# Side-chain swaps in an antibody Fv against cystatin C

The target was cystatin C from Percomorphaceae.

Target sequence: RGGFQDADPNDERVKNALNFAVVQHNRASNDMYLSQVAQVVKVQTQVVSGIKYVITANMARSVCRKSEARELCEIPEHPYQCTFTVWSRPWLNQVQLLKETCPPTNNV

Starting Fv, with heavy (HC) and light (LC) chains each numbered sequentially: VH: EVQLQESGPSLVKPSQTLSLTCSVTGDSDSDGSTNWIRKFPGNKLEYMGYIFDSGVKSYNPSLESRISITRDTSKNQYYLQLNSVTTEDTATYFCARSEDDFYLEYWGQGTTLTVSS VL: QAVVTQESALTTSPGETVTLTCRSSTGAIPDDGGANWVQEKPDHLFTGLIGGTSDRFPGVPARFSGSLIGDKAALTITGAQTEDEAIYFCALGTKPGWVFGGGTKLTVL

Predicted complex (target, then binder):
Amino acid sequence: RGGFQDADPNDERVKNALNFAVVQHNRASNDMYLSQVAQVVKVQTQVVSGIKYVITANMARSVCRKSEARELCEIPEHPYQCTFTVWSRPWLNQVQLLKETCPPTNNV
Amino acid sequence: EVQLQESGPSLVKPSQTLSLTCSVTGDSDSDGSTNWIRKFPGNKLEYMGYIFDSGVKSYNPSLESRISITRDTSKNQYYLQLNSVTTEDTATYFCARSEDDFYLEYWGQGTTLTVSS
Amino acid sequence: QAVVTQESALTTSPGETVTLTCRSSTGAIPDDGGANWVQEKPDHLFTGLIGGTSDRFPGVPARFSGSLIGDKAALTITGAQTEDEAIYFCALGTKPGWVFGGGTKLTVL
């Protein structure tokens, strides 16, 4: 498959895509606690109509509840790895989470 | 090898609903996109809309009040419904798809629809 | 709404290099806008050639290449062949997904 390129996790556009995905992840979760990124594992991008970001990150449940606003939340361990597919067309002000996969399949 | 085939009626009366199916073979475990395009007499192409296998979809604003795009990934089938057709909807209808991306890579052979009163 | 403009017709000869262009009415094509090129042969035979501006799809002959040239997307056929006689459409990324140009009829004599 052509088109996918490795990308820098520190790129501002990658960070924005990941932040969008994490917000959607927490909104969809039944958990009372926020999950946060513990580590970005891999980032790939693909030019389409805009950019498709495929971001693999280790997610961890923090000690912060969704009802609390804190500057710093402890992340006691690395409970799971997720892959997010985010599609962005910035000239159209569009960002969409196309897919979220959290391994293992039935433990995600 | 991915193959696409459109199916549906070749003749529909004005005010009726057009229903078309795009059947995909040779493509499995894909998180791709499926696009519907039509070609009018006179060779103009119009993009109608898309659906990703995840269910994320969007439509051409000019059609939004009349169009529905759906899918059944267990059958590898993607559906187009266009309500309240007029003679201006006479065209050849295509589905186009790509695996794990948003490209116009694979095309069906097209199905020609005439709307006649 | 964006209007996508292509040459209406071009003529070339076998062995020649020809470049087809694709321009958006909204100005330069963004780096991440991604252009697609599609070939139509008789009886509605559509085949994707290029996606993401420059990514040739599997099975597409190497003589086809895509690029950005100035404010336009371009399809270059290096060493045109008689079977390349076709209509070539470009598609540029917009909302909802794509806007097509009017197509370029390429004649190979």
């Amino acid at each position: 498959r052509g088109g996918f390129q490795d990308a820098d996790p520190n790129d501002e556009r990658v960070k924005n895509a990941l932040n969008f995905a994490v917000v959607q992840h927490n909104r969809a979760s039944n958990d009372m606690y926020l999950s946060q990124v513990a580590q970005v594992v891999k980032v790939q991008t693909q030019v389409v109509s805009g950019i498709k970001y495929v971001i693999t990150a280790n997610m961890a449940r923090s000690v912060c509840r969704k009802s609390e606003a804190r500057e710093l939340c402890e992340i006691p361990e690395h409970p799971y790895q997720c892959t997010f597919t985010v599609w962005s067309r910035p000239w159209l002000n569009q960002v969409q989470l196309l897919k979220e996969t959290c391994p293992p399949t039935n433990n995600v | 090898e991915v193959q696409l085939q459109e199916s549906g009626p070749s003749l529909v009366k004005p005010s009726q609903t057009l229903s078309l199916t795009c059947s995909v073979t040779g493509d499995s475990d894909s998180d791709g996109s499926t696009n519907w395009i039509r070609k009018f007499p006179g060779n103009k192409l119009e993009y109608m809309g898309y659906i990703f296998d995840s269910g994320v979809k969007s439509y051409n604003p000019s059609l939004e009040s009349r169009i529905s795009i759906t899918r059944d990934t267990s059958k590898n089938q993607y559906y187009l419904q266009l309500n309240s057709v007029t003679t201006e909807d006479t065209a050849t209808y295509f589905c186009a798809r790509s695996e794990d991306d948003f490209y116009l890579e694979y095309w069906g052979q097209g199905t020609t629809l005439t709307v006649s009163s | 709404q964006a209007v996508v403009t292509q040459e209406s017709a071009l003529t070339t000869s076998p062995g020649e290099t020809v470049t087809l262009t694709c321009r958006s009415s909204t100005g330069a094509i963004p780096d991440d806008g991604g252009a697609n090129w599609v070939q139509e042969k008789p009886d509605h035979l559509f085949t994707g050639l290029i996606g993401g501006t420059s990514d040739r799809f599997p099975g597409v002959p190497a003589r086809f290449s895509g690029s950005l040239i100035g404010d336009k997307a371009a399809l270059t056929i290096t060493g045109a062949q008689t079977e390349d006689e076709a209509i070539y459409f470009c598609a540029l990324g917009t909302k909802p997904g794509w806007v097509f140009g009017g197509g370029t009829k390429l004649t190979v004599l």

All structures and binding changes described here were computed, not measured.

## HC D to Q at position 100 and Y to M at 103; LC G to I at 33

With these swaps, the predicted complex seemed more loosely bound, so the starting design remained the reference. In CDR-H3, the HC D100 backbone had hydrogen-bonded to target K52, while HC Y103 had packed against target V48 and hydrogen-bonded to the V47 backbone. LC G33 had only grazed the target. The mutant could not be placed reliably, leaving the cause unclear.

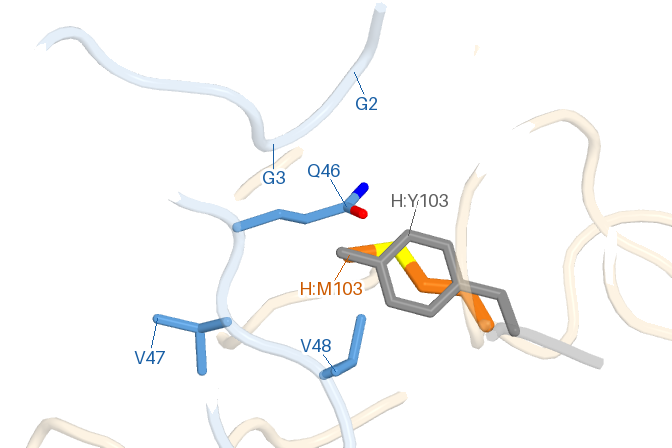
HC Y to M at position 103 near target Q46, V47 and V48, with the old side chain gray, the new one orange and target residues blue. Throughout, dashed lines are the polar contacts of just the one model drawn; a bond that most other predictions lack is treated as absent in the text.

## LC D to N at position 32, G to E at 34 and K to R at 95

With these swaps in place, predicted binding fell sharply, and they were dropped. In CDR-L1, LC D32 had lain against target G50, I51 and W91, sharing a backbone hydrogen bond with G50, and LC G34 had brushed target V48. LC K95 in CDR-L3 had rested on target L92. No dependable pose emerged. Replacing glycine may have crowded the loop, but the three effects could not be separated.

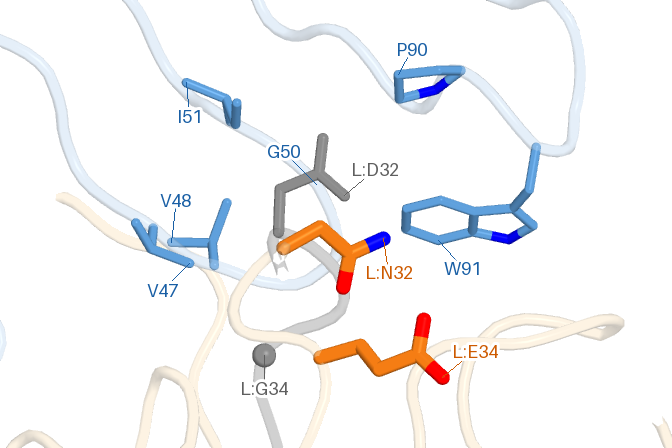
LC D to N at position 32 and G to E at 34, near target V48, G50, I51 and W91.

## HC V to I at position 56; LC G to L at 34

Against this mutant, the reference was predicted to be much the better binder and was kept. HC V56 in CDR-H2 had packed against target L98. The mutant's placement was uncertain, but a second failed replacement of LC G34 hinted that this site had little room for a side chain.

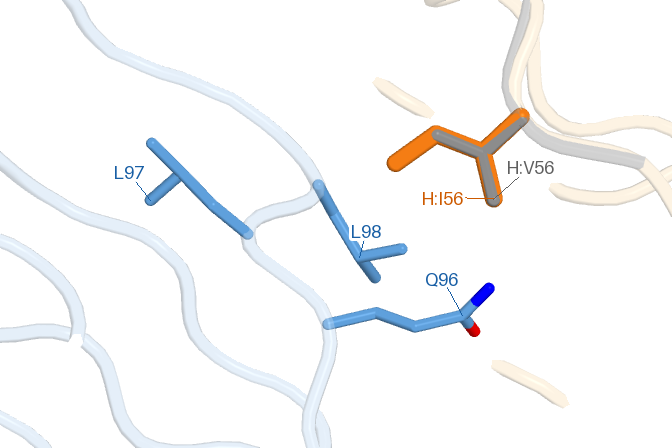
HC V to I at position 56, overlaid on the reference pose near target Q96, L97 and L98.

## HC F to I at position 52 and S to N at 54; LC T to R at 94

With these swaps, the modelled complex seemed far more loosely bound, and none was retained. HC F52 had packed against target W87 and L98, HC S54 had hydrogen-bonded to the target L98 backbone, and the LC T94 backbone to target R89. No reliable pose remained. Losing the ring and bringing two arginines together were both plausible costs.

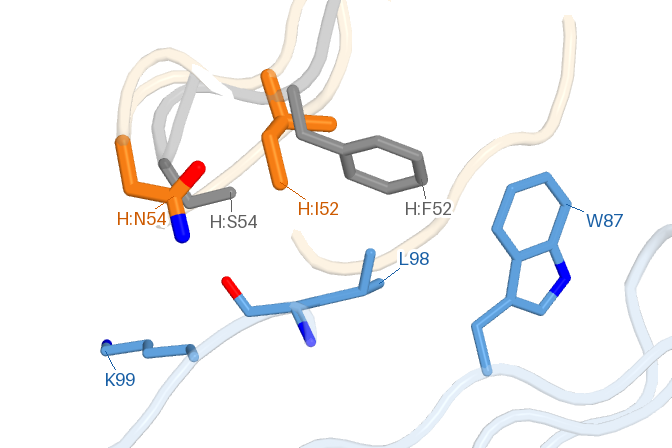
HC F to I at position 52 and S to N at 54, overlaid on the reference pose near target W87, L98 and K99.

## HC Y to F at position 103

With HC F103 in place, predicted binding stayed about level, and the reference stood. Removing the hydroxyl cost the hydrogen bond to the target V47 backbone, but the ring packed against target V47 and V48. That bond therefore appeared dispensable.

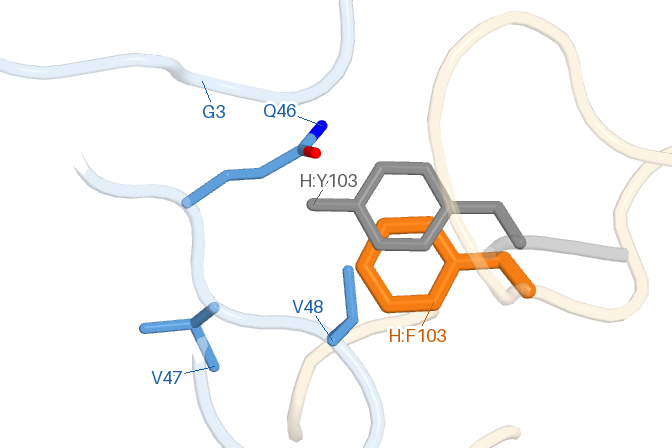
HC Y to F at position 103, near target Q46, V47 and V48.

## HC V to I at position 56

With this swap alone, the reference remained the better predicted binder. Isoleucine added just one carbon beside target L98, yet the mutant had no trustworthy pose, so contacts offered no explanation. The decline was smaller than when LC L34 accompanied it, suggesting that the leucine had carried its own penalty.

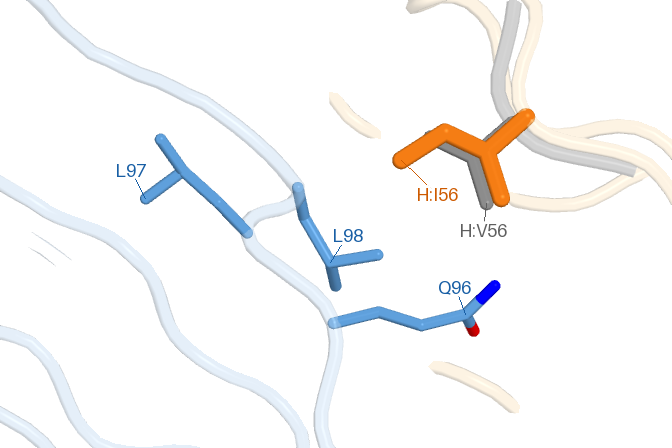
HC V to I at position 56, near target Q96, L97 and L98.

## HC S to G at position 54; LC T to S at 94 and G to T at 97

With these swaps, the predicted complex seemed much more loosely bound, and they were discarded. Glycine removed the HC S54 hydroxyl that had bonded to the target L98 backbone. The other swaps altered CDR-L3, where LC T94 had bonded to target R89 and LC G97 had skimmed S49 and R89. Without a credible pose, no single cause could be assigned.

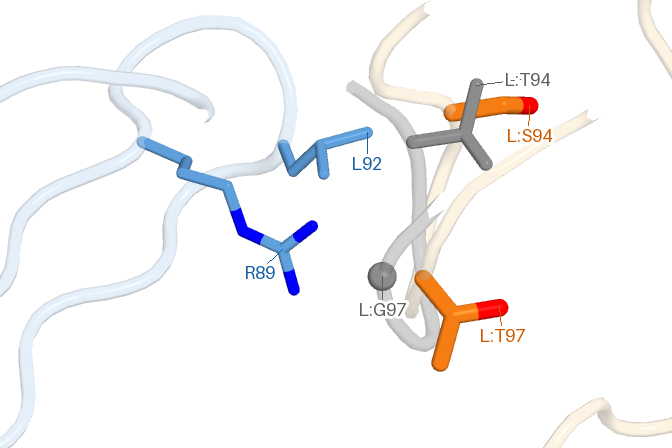
LC T to S at position 94 and G to T at 97, overlaid on the reference pose near target R89 and L92.

## LC G to E at position 93

With LC E93 in place, predicted binding rose, and this mutant became the reference. The CDR-L3 glycine had scarcely reached target S49 and W91. Glutamate hydrogen-bonded to S49 and formed a salt bridge with target R89, probably helping by giving that positive charge a partner.

Contacts shifted elsewhere too. HC D101 gained packing on target V48 and a hydrogen bond to the S49 backbone. HC Y103 left target V47 and V48 for R1, and HC Y50 lost its packing on target W87.

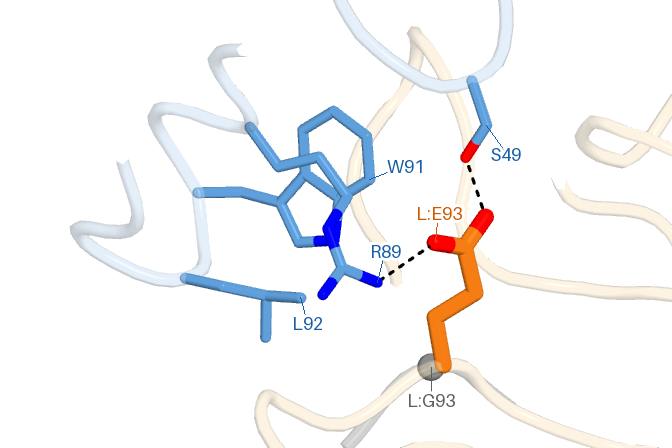
LC G to E at position 93 near target S49, R89 and W91, with the old binder overlaid on the new pose.

## HC D to S at position 101; LC D to S at 32 and P to R at 58

The reference was predicted to outperform this mutant and was retained. HC S101 still touched target V48 but lacked the hydrogen bond to the S49 backbone. LC S32 traded packing on target W91 for a backbone bond with G50. In CDR-L2, LC R58 brought positive charge close to target R1, which lost its packing with HC Y103 and LC F57. Repulsion may have contributed.

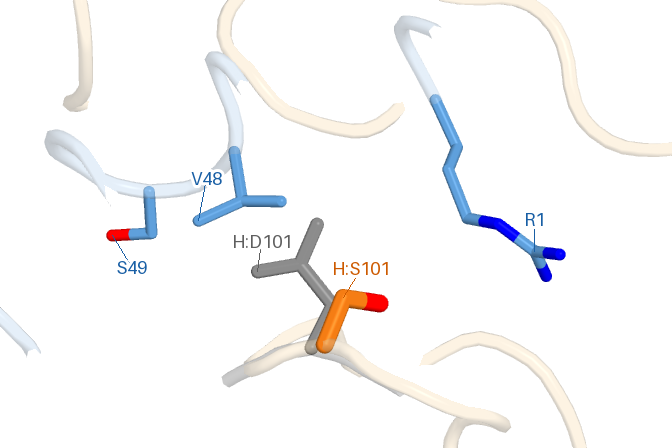
HC D to S at position 101, near target R1, V48 and S49.

## HC Y to H at position 50 and F to L at 52; LC F to G at 57

With these swaps, the computed complex seemed far more loosely bound, so the reference was unchanged. HC Y50 had hydrogen-bonded to target Q96, HC F52 had covered target W87 and L98, and LC F57 had packed against target R1. The mutant's pose was unresolved, but shrinking three aromatic side chains probably sacrificed useful surface.

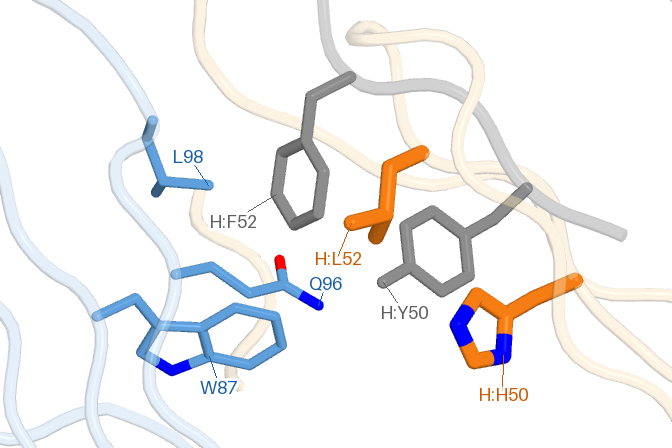
HC Y to H at position 50 and F to L at 52, near target W87, Q96 and L98.

## HC F to I at position 52; LC D to P at 55

With this pair in place, predicted binding fell, and both swaps were set aside. HC I52 reached target W87 but no longer L98, although HC S54 now packed there. LC D55 had been marginally in contact with target R1, and proline made no lasting contact. Among other shifts, HC Y50 and D101 lost hydrogen bonds. Isoleucine seemed too small to span both hydrophobic residues, though the proline might also have mattered.

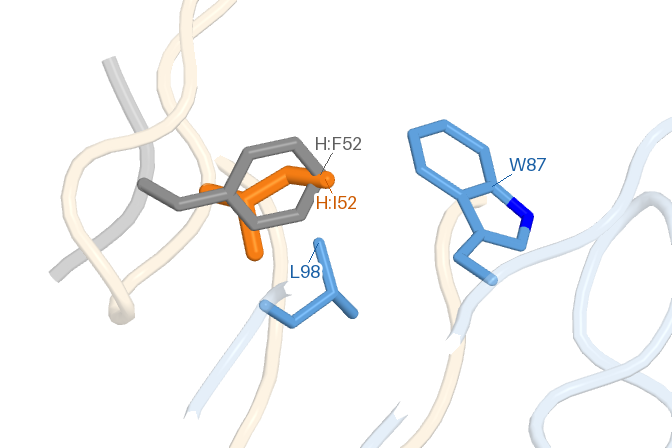
HC F to I at position 52, near target W87 and L98.

## HC F to S at position 52

The reference was predicted to bind far better than this mutant and was kept. Small, polar serine replaced the ring lying against target W87 and L98, and no convincing pose was found. This isolated swap supported the inference that the site needed a broad hydrophobic face.

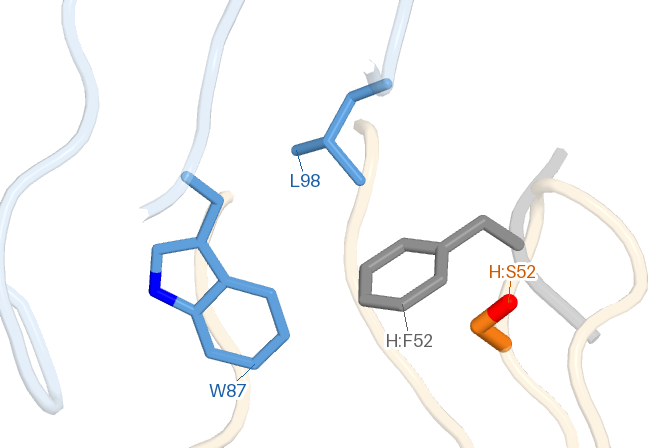
HC F to S at position 52, near target W87 and L98.

## HC D to Q at position 101 and Y to R at 103; LC G to D at 33

With these swaps, the modelled complex seemed more loosely bound, and they were not carried forward. HC Q101 packed against target R1 but gave up the contacts with V48 and S49. HC R103 had no steady partner, and LC D33, like the glycine, only brushed the target. HC E105 also lost its salt bridge with target R1. Making CDR-H3 more positive probably suited that arginine poorly.

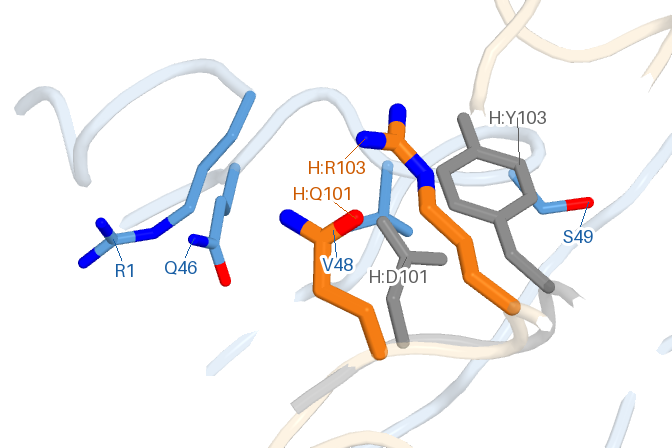
HC D to Q at position 101 and Y to R at 103, near target R1, V48 and S49.

## HC F to W at position 52 and V to Y at 56

With this pair in place, predicted binding rose, giving a new reference. HC W52 kept the packing on target W87 and L98 and also reached K52. HC Y56 retained contact with target L98 and added packing and a hydrogen bond at Q96. HC Y50 exchanged its own bond to target Q96 for packing on W87. The larger rings plausibly covered these target strands more fully, although neither swap was tested alone.

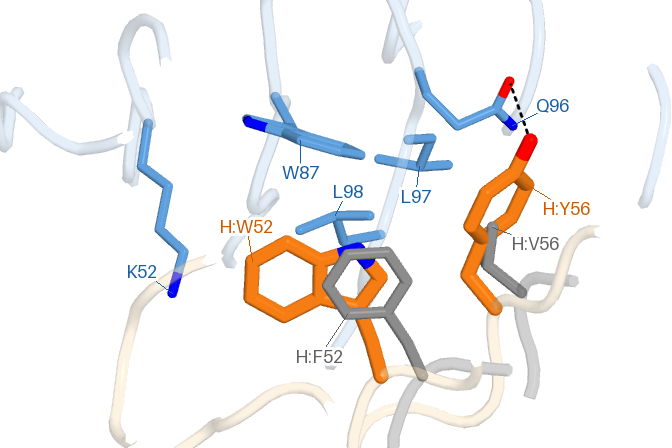
HC F to W at position 52 and V to Y at 56, near target K52, W87, Q96 and L98.

## HC S to Y at position 54, D to Y at 100 and Y to V at 103

This mutant was predicted to outperform the reference, and all three swaps were kept. HC Y54 gave up serine's bond to the target L98 backbone, but hydrogen-bonded to target K52 and packed against T85, L98 and K99. HC Y100 preserved the backbone bond to target K52 and added packing on Q46 and V48. HC V103 hardly reached target R1, which now formed salt bridges with HC D101 and LC D55. Both added ring surface and charge pairing may have helped.

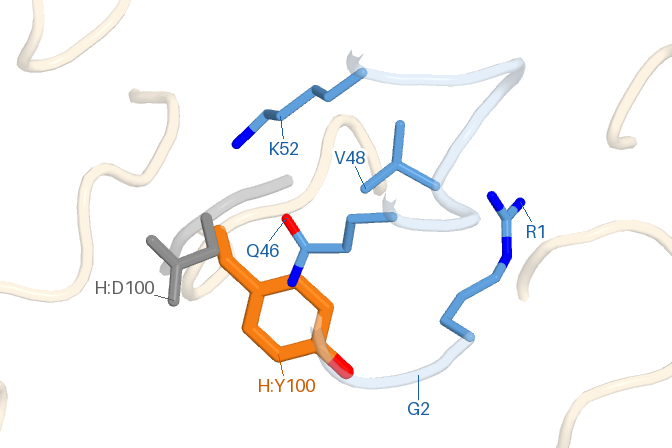
HC D to Y at position 100, near target R1, Q46, V48 and K52.

## The resulting design and the target's preferences

The best design carried HC W52, Y54, Y56, Y100 and V103, together with LC E93. It was predicted to bind far better than the start, with a confidently modelled interface.

Final sequence: VH: EVQLQESGPSLVKPSQTLSLTCSVTGDSDSDGSTNWIRKFPGNKLEYMGYIWDYGYKSYNPSLESRISITRDTSKNQYYLQLNSVTTEDTATYFCARSEYDFVLEYWGQGTTLTVSS VL: QAVVTQESALTTSPGETVTLTCRSSTGAIPDDGGANWVQEKPDHLFTGLIGGTSDRFPGVPARFSGSLIGDKAALTITGAQTEDEAIYFCALETKPGWVFGGGTKLTVL

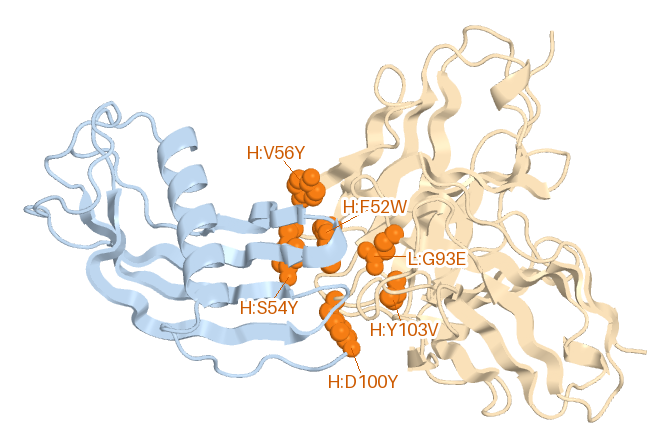
The final complex, with the target pale blue, the binder pale orange and side chains that differ from the start as orange spheres.

The predictions favored aromatic side chains at HC 50, 52, 54 and 56 over the target strands bearing W87, Q96 and L98, with tyrosine hydroxyls reaching target K52 and Q96. HC Y100 added packing on target Q46 and V48, and HC F102 on W87, while LC P30, D32 and K95 rested against target W91 and L92. The target's arginines were best matched by acids: LC E93 for R89, and HC D101 and LC D55 for R1. Of the retained swaps, only LC E93 was tested alone.

The predictions disfavored serine at HC 52 and isoleucine at HC 56. Less certainly, because the swaps came in groups, they argued against aliphatic residues at HC 52, replacing LC G34 or HC D101, and adding positive charge near target R1.